# Nanobody mutations at a strand and helix surface of a DUF1902 protein

The nanobody covered an exposed strand and a neighboring, largely hydrophobic helical surface on its target, a DUF1902 domain-containing protein from Campylobacterales. All structures and binding effects described here were predicted by computation, and none was measured.

Target sequence: MPAIFTANVEESDNDTWVIRLTDTEDTRQVICKDMDDFSKQLALMSEDYGSDIEVQWSKDDDVTDEHFYELHQQMAKIKEDLDLDD

Starting nanobody: QVQLVETGGGLVQPGGSLRLSCTASGFKYFIDDENWVRQAPGKGLEWLSLIAQFDGEKSYADSVKGRFTISRDNAKNTLYLQMNSLQPDDTAVYFCARSFFGTPPDNLEAFYHWGQGTQVTVSS

The predicted pose of the binder on its target:
């Protein structure tokens, strides 16, 4: 069974958004300010679990279309950078 | 690196039912829509169904609508395809595949993680 994390996208103060990352095994939780922060925090939190990790994503109903688009762009950039031919 | 494995294929008589399962392993943190695709002998890939991660919305190709049902069990981290009223022309290798959320179903070239496939044969 993979280690399961949940990641919920939420509206935050000052017209911003965050990702609430939760480890479902021990209930540790961190707030990530963007996808770069999310990647760093996930790596730290999953350090001892090995390579079988699953993140289950959700979002709050009040997440704006603009903020969802920003998430999409940030994630697409990370995915493109990881997709190496060499 | 993500690996997908389909199970549940086999030989079934016309009118019968099968349930396919897809399990994932590896380091997965992208937001993906989950898809079923099939390839009949000597034919190209045919998209069948998807379930969206964020809202669970389901879509079906006209060829399977009403007979096939996609579902996901998050507790088991498993994707399913329930296939009812199977006919000989449903004979194919069935694949699960991941697409980046927002990818149109008719853009199969942009699907990126594919399973090895499971054979479904519908015959007397």
């Amino acid at each position: 069974m993979p280690a399961i994390f949940t990641a919920n996208v939420e509206e935050s103060d000052n017209d911003t958004w965050v990702i609430r990352l939760t480890d479902t095994e021990d209930t540790r939780q961190v707030i990530c300010k963007d996808m770069d922060d999310f990647s760093k925090q996930l790596a730290l939190m999953s350090e001892d679990y090995g390579s079988d990790i699953e993140v289950q994503w959700s979002k709050d109903d009040d997440v704006t279309d603009e903020h969802f688009y920003e998430l999409h762009q940030q994630m697409a950039k990370i995915k493109e950078d990881l997709d190496l031919d060499d | 690196q993500v690996q997908l494995v389909e199970t549940g294929g086999g030989l079934v008589q016309p009118g019968g039912s099968l349930r396919l399962s897809c399990t994932a392993s590896g380091f997965k943190y992208f937001i993906d829509d989950e898809n079923w695709v099939r390839q009949a002998p000597g034919k190209g890939l045919e998209w069948l169904s998807l379930i969206a991660q964020f809202d669970g919305e389901k879509s079906y190709a006209d060829s399977v609508k009403g007979r096939f049902t996609i579902s996901r069990d998050n507790a088991k981290n498993t994707l399913y395809l329930q296939m009812n009223s199977l006919q000989p022309d449903d004979t194919a290798v069935y694949f699960c595949a991941r697409s980046f959320f927002g990818t149109p179903p008719d853009n199969l070239e942009a699907f990126y993680h594919w399973g090895q496939g499971t054979q479904v044969t519908v015959s007397s």

Numbering is sequential along each chain and follows no antibody scheme. Initially, the binder's CDR1 loop paired with the target strand around Ile53, CDR2 lay against target Trp57, and CDR3 met the helix carrying target His72 and Lys79. Each candidate carried mutations in the binder and was compared with the parent sequence, the best design up to that point.

## CDR1 and the surface around target Trp57

Candidate 1 changed phenylalanine 30 to glycine, isoleucine 31 to phenylalanine and tyrosine 112 to glutamate. On the target, the old phenylalanine had touched Met75, Ile78, Lys79 and Leu82, the isoleucine Trp57, Leu71 and Met75, and the tyrosine Lys79. Predicted affinity rose sharply, and all three mutations were carried forward.

Binder Phe31 now met target Met35, Met75, Ile78 and Lys79, while binder Glu112 formed a salt bridge with Lys79 despite the target's nearby Asp83. Binder Lys28 also gained a salt bridge to target Asp52. Glycine may have made room for the new ring, but no mutation could be credited alone.

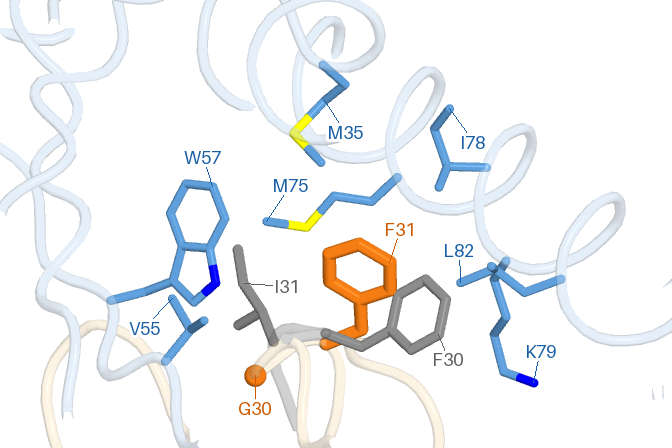
Isoleucine 31 to phenylalanine and phenylalanine 30 to glycine, with old side chains gray, new ones orange, and target residues including Met35, Met75 and Ile78 blue. In every panel, a dashed line is a polar contact in that particular model; the discussion ignores those that don't recur across predictions.

Candidate 2 changed glycine 26 to threonine and lysine 28 to leucine. Both old residues had hydrogen-bonded to the target strand, and the lysine had formed salt bridges with its Asp52 and Glu54. By the model, this candidate was far less likely to bind. It had no reliable placement, possibly because leucine could not complement the acidic strand.

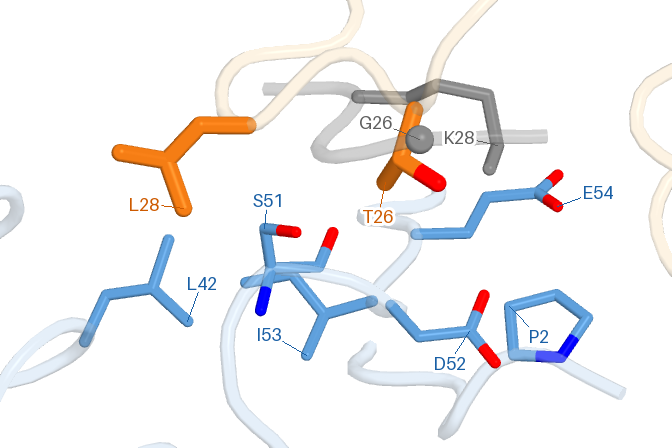
Lysine 28 to leucine and glycine 26 to threonine, beside target Asp52, Ile53 and Glu54.

Candidate 3 changed phenylalanine 54 to glycine, removing a CDR2 ring that had rested against target Trp57, Ser58, Phe68, Leu71 and Met75. Predicted affinity fell steeply. Glycine only grazed target Gln56, and the binder shifted, losing the strand hydrogen bonds of its Gly26. The ring had probably anchored the nanobody between strand and helix.

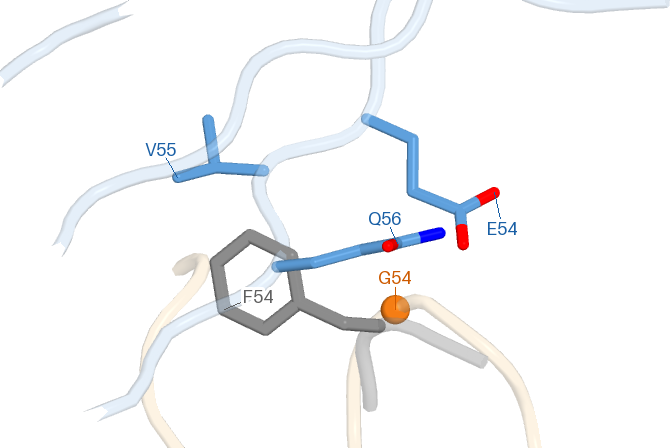
Phenylalanine 54 to glycine near target Glu54, Val55 and Gln56, with the old binder laid onto the new pose.

Candidate 4 combined lysine 28 to isoleucine with phenylalanine 100 to tyrosine. The lysine had engaged the acidic strand, and the CDR3 phenylalanine had covered target His72, Met75, Ala76 and Lys79. The pair was predicted to destabilize the complex greatly. No dependable structure emerged, leaving the lost charge a plausible but unisolated cause.

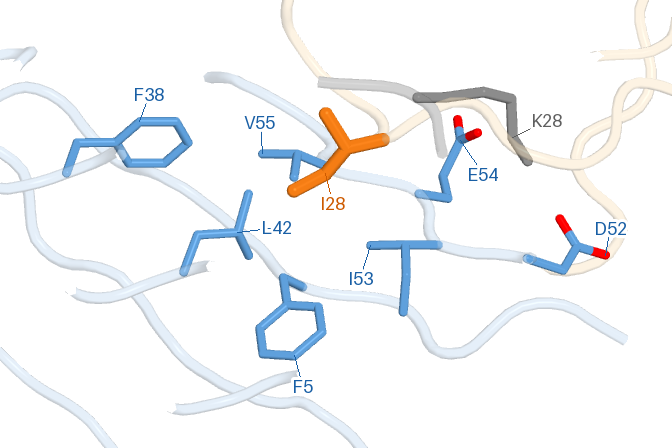
Lysine 28 to isoleucine near target Asp52, Ile53 and Glu54, with the variant laid onto the parent's pose.

Candidate 5 changed only lysine 28 to threonine, replacing the partner of target Asp52 and Glu54. Predicted affinity fell. Threonine kept a backbone hydrogen bond to target Ile53 but lost the salt bridges and the bond to target Val55. New contacts from binder Tyr29 to target Phe38 and Ser39 apparently did not compensate.

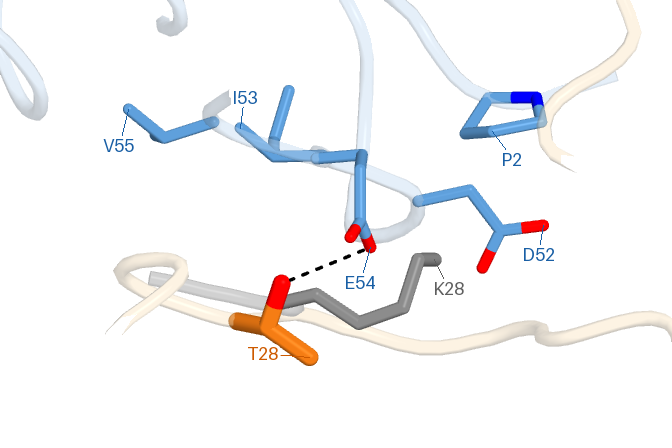
Lysine 28 to threonine, along the target strand from Asp52 to Val55.

## The helical face and its border with the strand

Candidate 6 changed phenylalanine 101 to valine in CDR3, where the ring had touched target Phe68 and His72. The mutation was predicted to stabilize the complex and entered the parent sequence. Valine kept only the backbone hydrogen bond to His72, while binder Phe31 gained contact with target Phe38. A smaller residue may have let the loops settle, although the contacts did not clearly explain the gain.

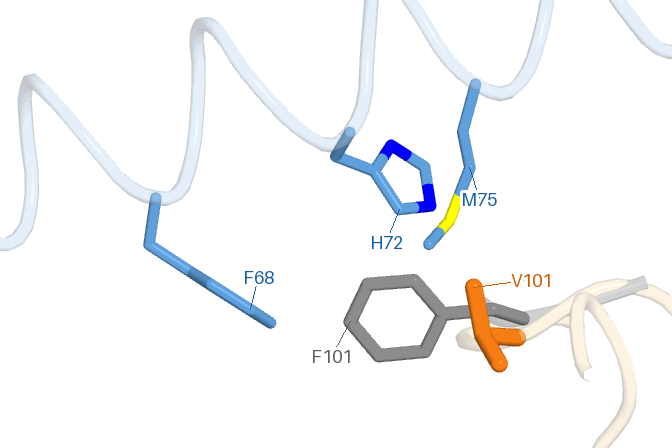
Phenylalanine 101 to valine, beside target Phe68, His72 and Met75.

Candidate 7 changed phenylalanine 31 to valine. This CDR1 ring had reached target Met35, Phe38, Met75, Ile78 and Lys79. The model made the candidate less likely to bind. Valine touched only Met75, and binder Gly26 lost its strand hydrogen bonds, suggesting that valine was too short to span the target's helices.

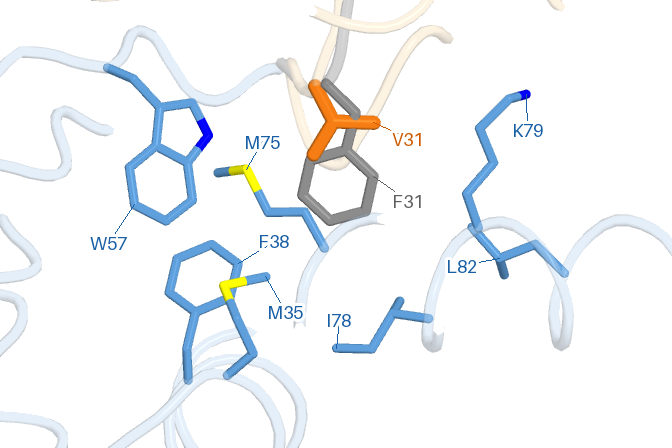
Phenylalanine 31 to valine, among target Met35, Phe38, Met75 and Ile78.

Candidate 8 paired lysine 28 to leucine with phenylalanine 100 to isoleucine. In this parent, the lysine had formed a salt bridge with target Asp52, and the ring had lain along the target helix from His72 to Lys79. Predicted affinity dropped sharply. The binder could not be placed with confidence, and losing either the charge or the ring might have contributed.

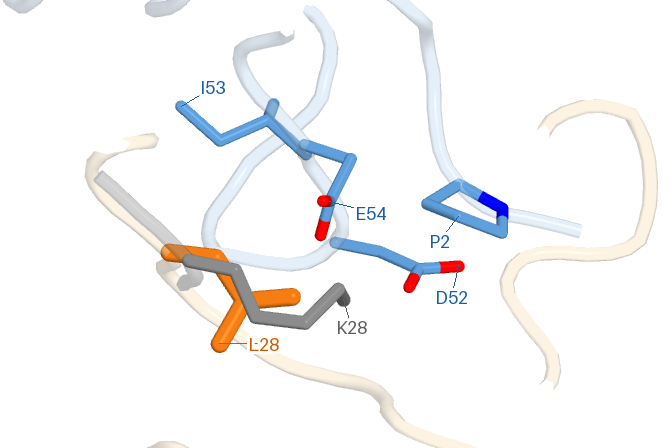
Lysine 28 to leucine, near target Pro2, Asp52 and Glu54.

Candidate 9 changed phenylalanine 100 to methionine, at the contact with target His72, Met75, Ala76 and Lys79. A large destabilization of the complex was predicted. Methionine kept the other partners but lost His72, and binder Val101 lost its backbone hydrogen bond to that histidine. A flexible chain probably supported CDR3 less well than a rigid ring.

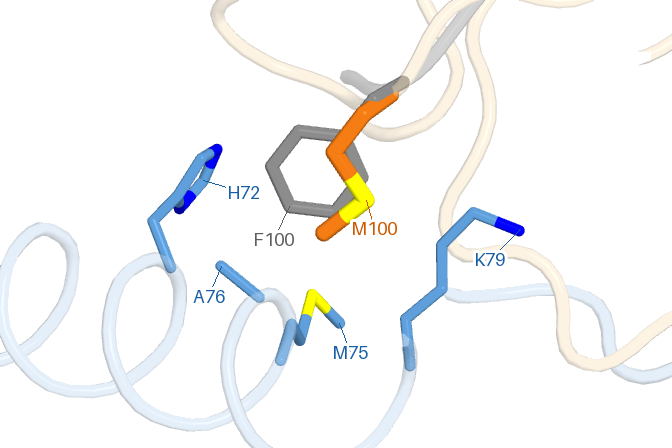
Phenylalanine 100 to methionine, against target His72, Met75, Ala76 and Lys79.

## The aromatic patch and the adjoining strand

Candidate 10 changed lysine 28 to alanine and phenylalanine 54 to tyrosine. The lysine had held the target strand, and the ring had occupied the patch around target Trp57, Phe68 and Leu71. Binding became far less likely, by the model, and no trustworthy arrangement was found. A hydroxyl might fit this nonpolar patch poorly, but its effect could not be separated from the loss of lysine.

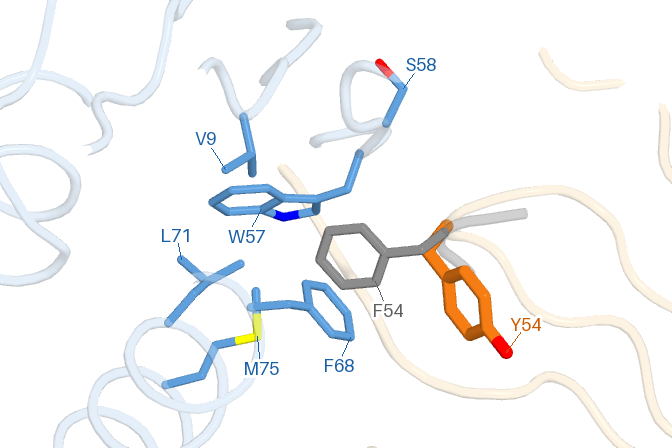
Phenylalanine 54 to tyrosine near target Trp57, Phe68 and Leu71, with the variant laid onto the parent's pose.

Candidate 11 changed phenylalanine 54 to serine, at the same patch around target Trp57. Predicted affinity fell greatly, and the binder's position became uncertain. As with glycine, a small residue presumably left this hydrophobic surface unfilled.

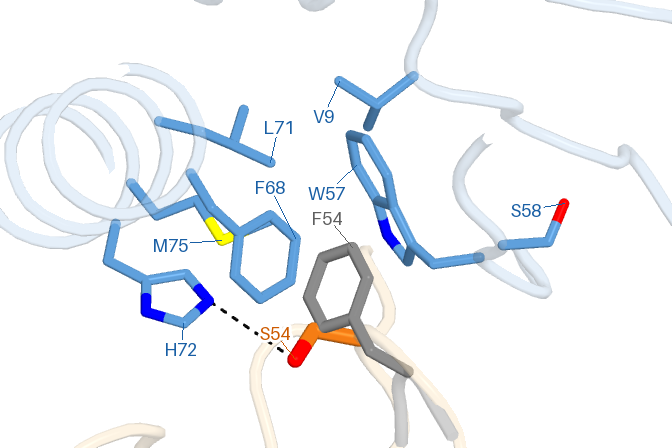
Phenylalanine 54 to serine, among target Trp57, Phe68, Leu71 and Met75.

Candidate 12 combined tyrosine 29 to phenylalanine with valine 101 to tryptophan. The tyrosine had touched target Leu42 and Leu82, and the valine backbone had bonded to target His72. Together they were predicted to destabilize the complex strongly. Binder Phe29 lost Leu82, while the tryptophan reached target Phe68, His72 and Met75. Binder Gly26 and Lys28 lost some strand interactions, so the added bulk may have displaced CDR1, though neither mutation was tested alone.

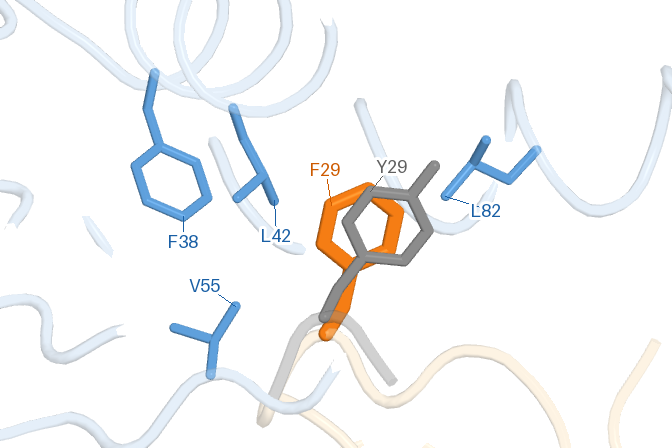
Tyrosine 29 to phenylalanine, beside target Phe38, Leu42 and Leu82.

Candidate 13 changed lysine 28 to threonine, glutamine 53 to proline and valine 101 to phenylalanine. The old residues had contacted the target's acidic strand, Trp57 and His72, respectively. Predicted affinity declined. Threonine hydrogen-bonded to target Glu54, proline made no persistent contact, and phenylalanine regained target Phe68. The decline was consistent with the earlier single mutations, which had favored lysine at 28 and valine at 101.

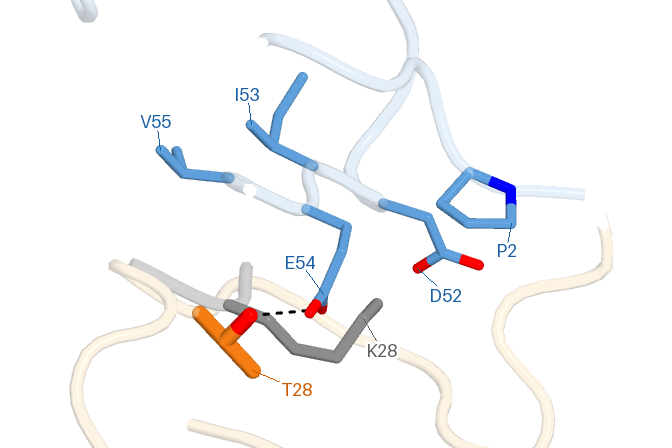
Lysine 28 to threonine, facing target Asp52, Ile53 and Glu54.

Candidate 14 changed glycine 30 to tryptophan, glutamine 53 to valine and glutamate 112 to aspartate. On the target, glycine had brushed Val55 and Trp57, glutamine had rested on Trp57, and glutamate had paired with Lys79. The model judged binding much less likely. Valine and aspartate kept their predecessors' partners, but tryptophan pressed against target Leu42 and the strand. Its bulk probably drove an accompanying shift of the binder, whose Gly26 lost its strand bonds.

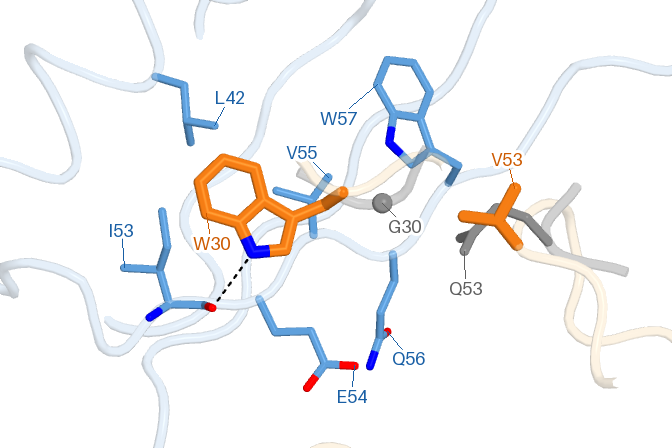
Glycine 30 to tryptophan and glutamine 53 to valine, near target Leu42, Val55 and Trp57.

## CDR3 along the helix

Candidate 15 combined glutamine 53 to valine with phenylalanine 100 to tyrosine. The glutamine had touched target Trp57, and the ring target His72, Met75, Ala76 and Lys79. Predicted affinity rose, and both mutations joined the parent sequence.

Valine stayed on Trp57, while tyrosine lay against Lys79 and hydrogen-bonded to the Ala76 backbone. Binder Phe31 and Phe54 gained target Trp57 and His72, respectively, although binder Arg72 lost its salt bridge and binder Val101 its hydrogen bond. The new hydroxyl or the more hydrophobic valine could have helped, but neither was isolated.

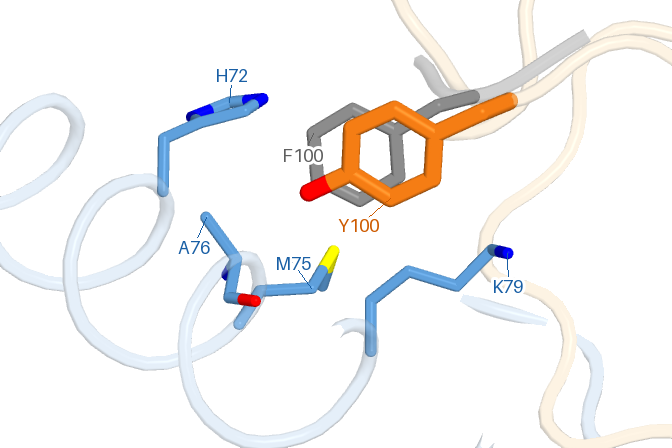
Phenylalanine 100 to tyrosine, beside target His72, Ala76 and Lys79.

Candidate 16 changed valine 101 to alanine, where valine had only skimmed target His72 and Met75. The mutation was predicted to destabilize the complex severely. Alanine contacted Met75, but binder Gly26 lost its strand bonds and binder Phe27 left target Leu42. Local contacts did not explain so large an effect; valine may have helped shape the loop.

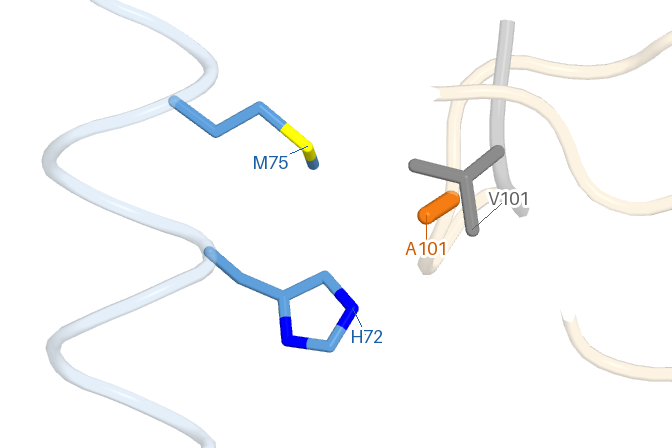
Valine 101 to alanine, next to target His72 and Met75.

## The acidic strand and its hydrophobic neighbors

Candidate 17 changed lysine 28 to histidine and phenylalanine 31 to isoleucine. The lysine had paired with target Asp52 and Glu54, and the ring had touched target Met35, Trp57, Met75 and Ile78. Predicted affinity fell steeply, with no reliable complex to inspect. Weaker positive charge and a smaller hydrophobic side chain were both plausible causes.

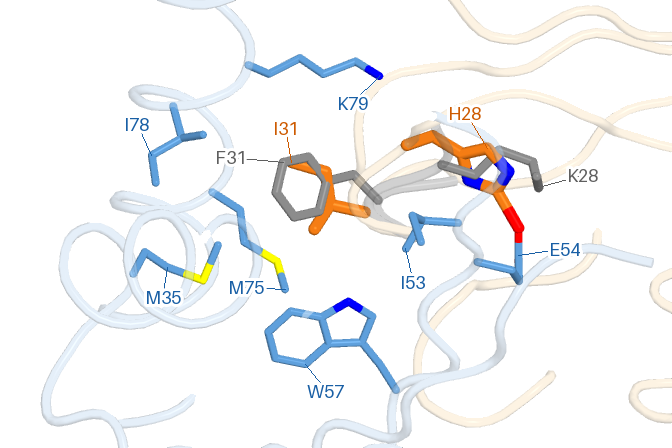
Phenylalanine 31 to isoleucine and lysine 28 to histidine, near target Met35, Glu54, Trp57 and Met75.

Candidate 18 paired lysine 28 to histidine with tyrosine 29 to lysine. The old lysine had faced the acidic strand, and the tyrosine target Leu42 and Leu82. By the model, this nanobody was far less likely to bind, and its placement was unresolved. Moving the charge along by one position may have directed it toward nonpolar residues.

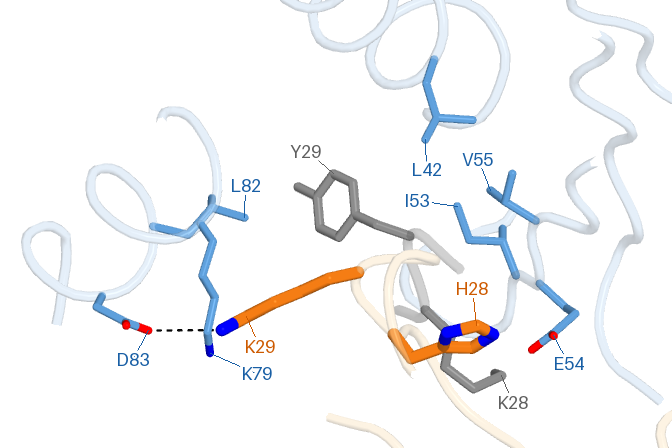
Lysine 28 to histidine and tyrosine 29 to lysine, near target Leu42, Glu54 and Leu82.

Candidate 19 combined lysine 28 to histidine with phenylalanine 54 to leucine. The lysine had engaged target Asp52 and Glu54, and the ring target Trp57 and the adjacent helix. A large fall in predicted affinity followed. Histidine hydrogen-bonded to Glu54 without forming salt bridges, and leucine kept the helix contacts but lost Trp57. Either loss could have loosened the hold on the strand.

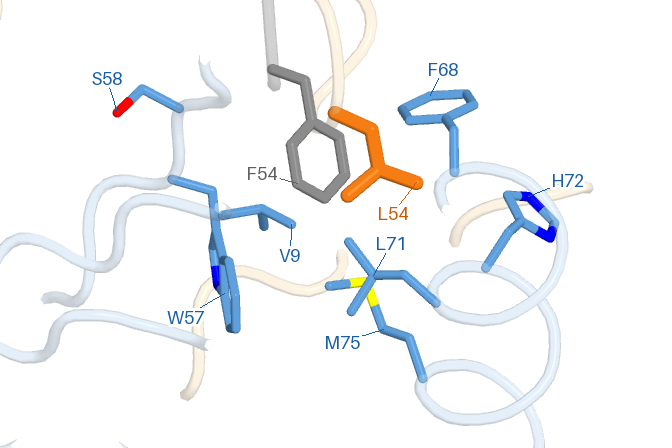
Phenylalanine 54 to leucine, among target Trp57, Phe68, Leu71 and His72.

## The whole interface

Candidate 15 was the best design overall, with predicted affinity far above that of the starting nanobody. It carried Gly30, Phe31 and Glu112 from candidate 1, Val101 from candidate 6, and its own Val53 and Tyr100.

Final nanobody: QVQLVETGGGLVQPGGSLRLSCTASGFKYGFDDENWVRQAPGKGLEWLSLIAVFDGEKSYADSVKGRFTISRDNAKNTLYLQMNSLQPDDTAVYFCARSYVGTPPDNLEAFEHWGQGTQVTVSS

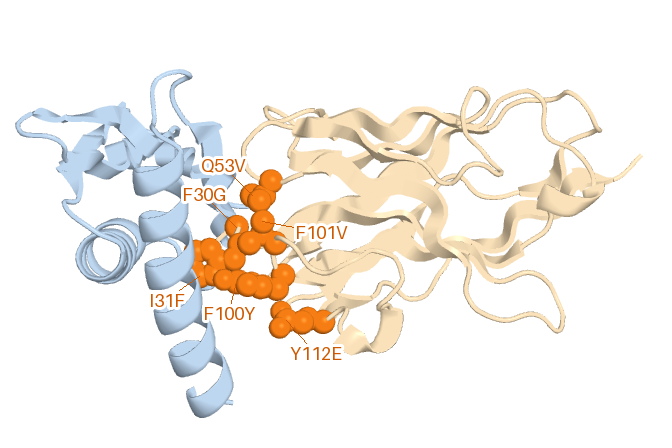
The whole final complex, with the target pale blue, the binder pale orange, and side chains that differ from the start as orange spheres.

The predictions favored a binder whose CDR1 backbone paired with the target strand, with lysine at binder position 28 facing target Asp52 and Glu54. They also favored phenylalanine at binder positions 31 and 54 to fill the hydrophobic surface around target Trp57 and Met75. In CDR3, they preferred an aromatic ring at 100, and valine over either phenylalanine or alanine at 101. Binder Gly30, Val53 and Glu112 were supported only in combination with other mutations.

The changes to avoid, by the model, were removing the charge at binder position 28 and replacing the rings at 31, 54 or 100 with smaller or more flexible side chains. Tryptophan at 30 or 101 was also disfavored in the combinations tried, where extra local contact came with poorer pairing to the target strand.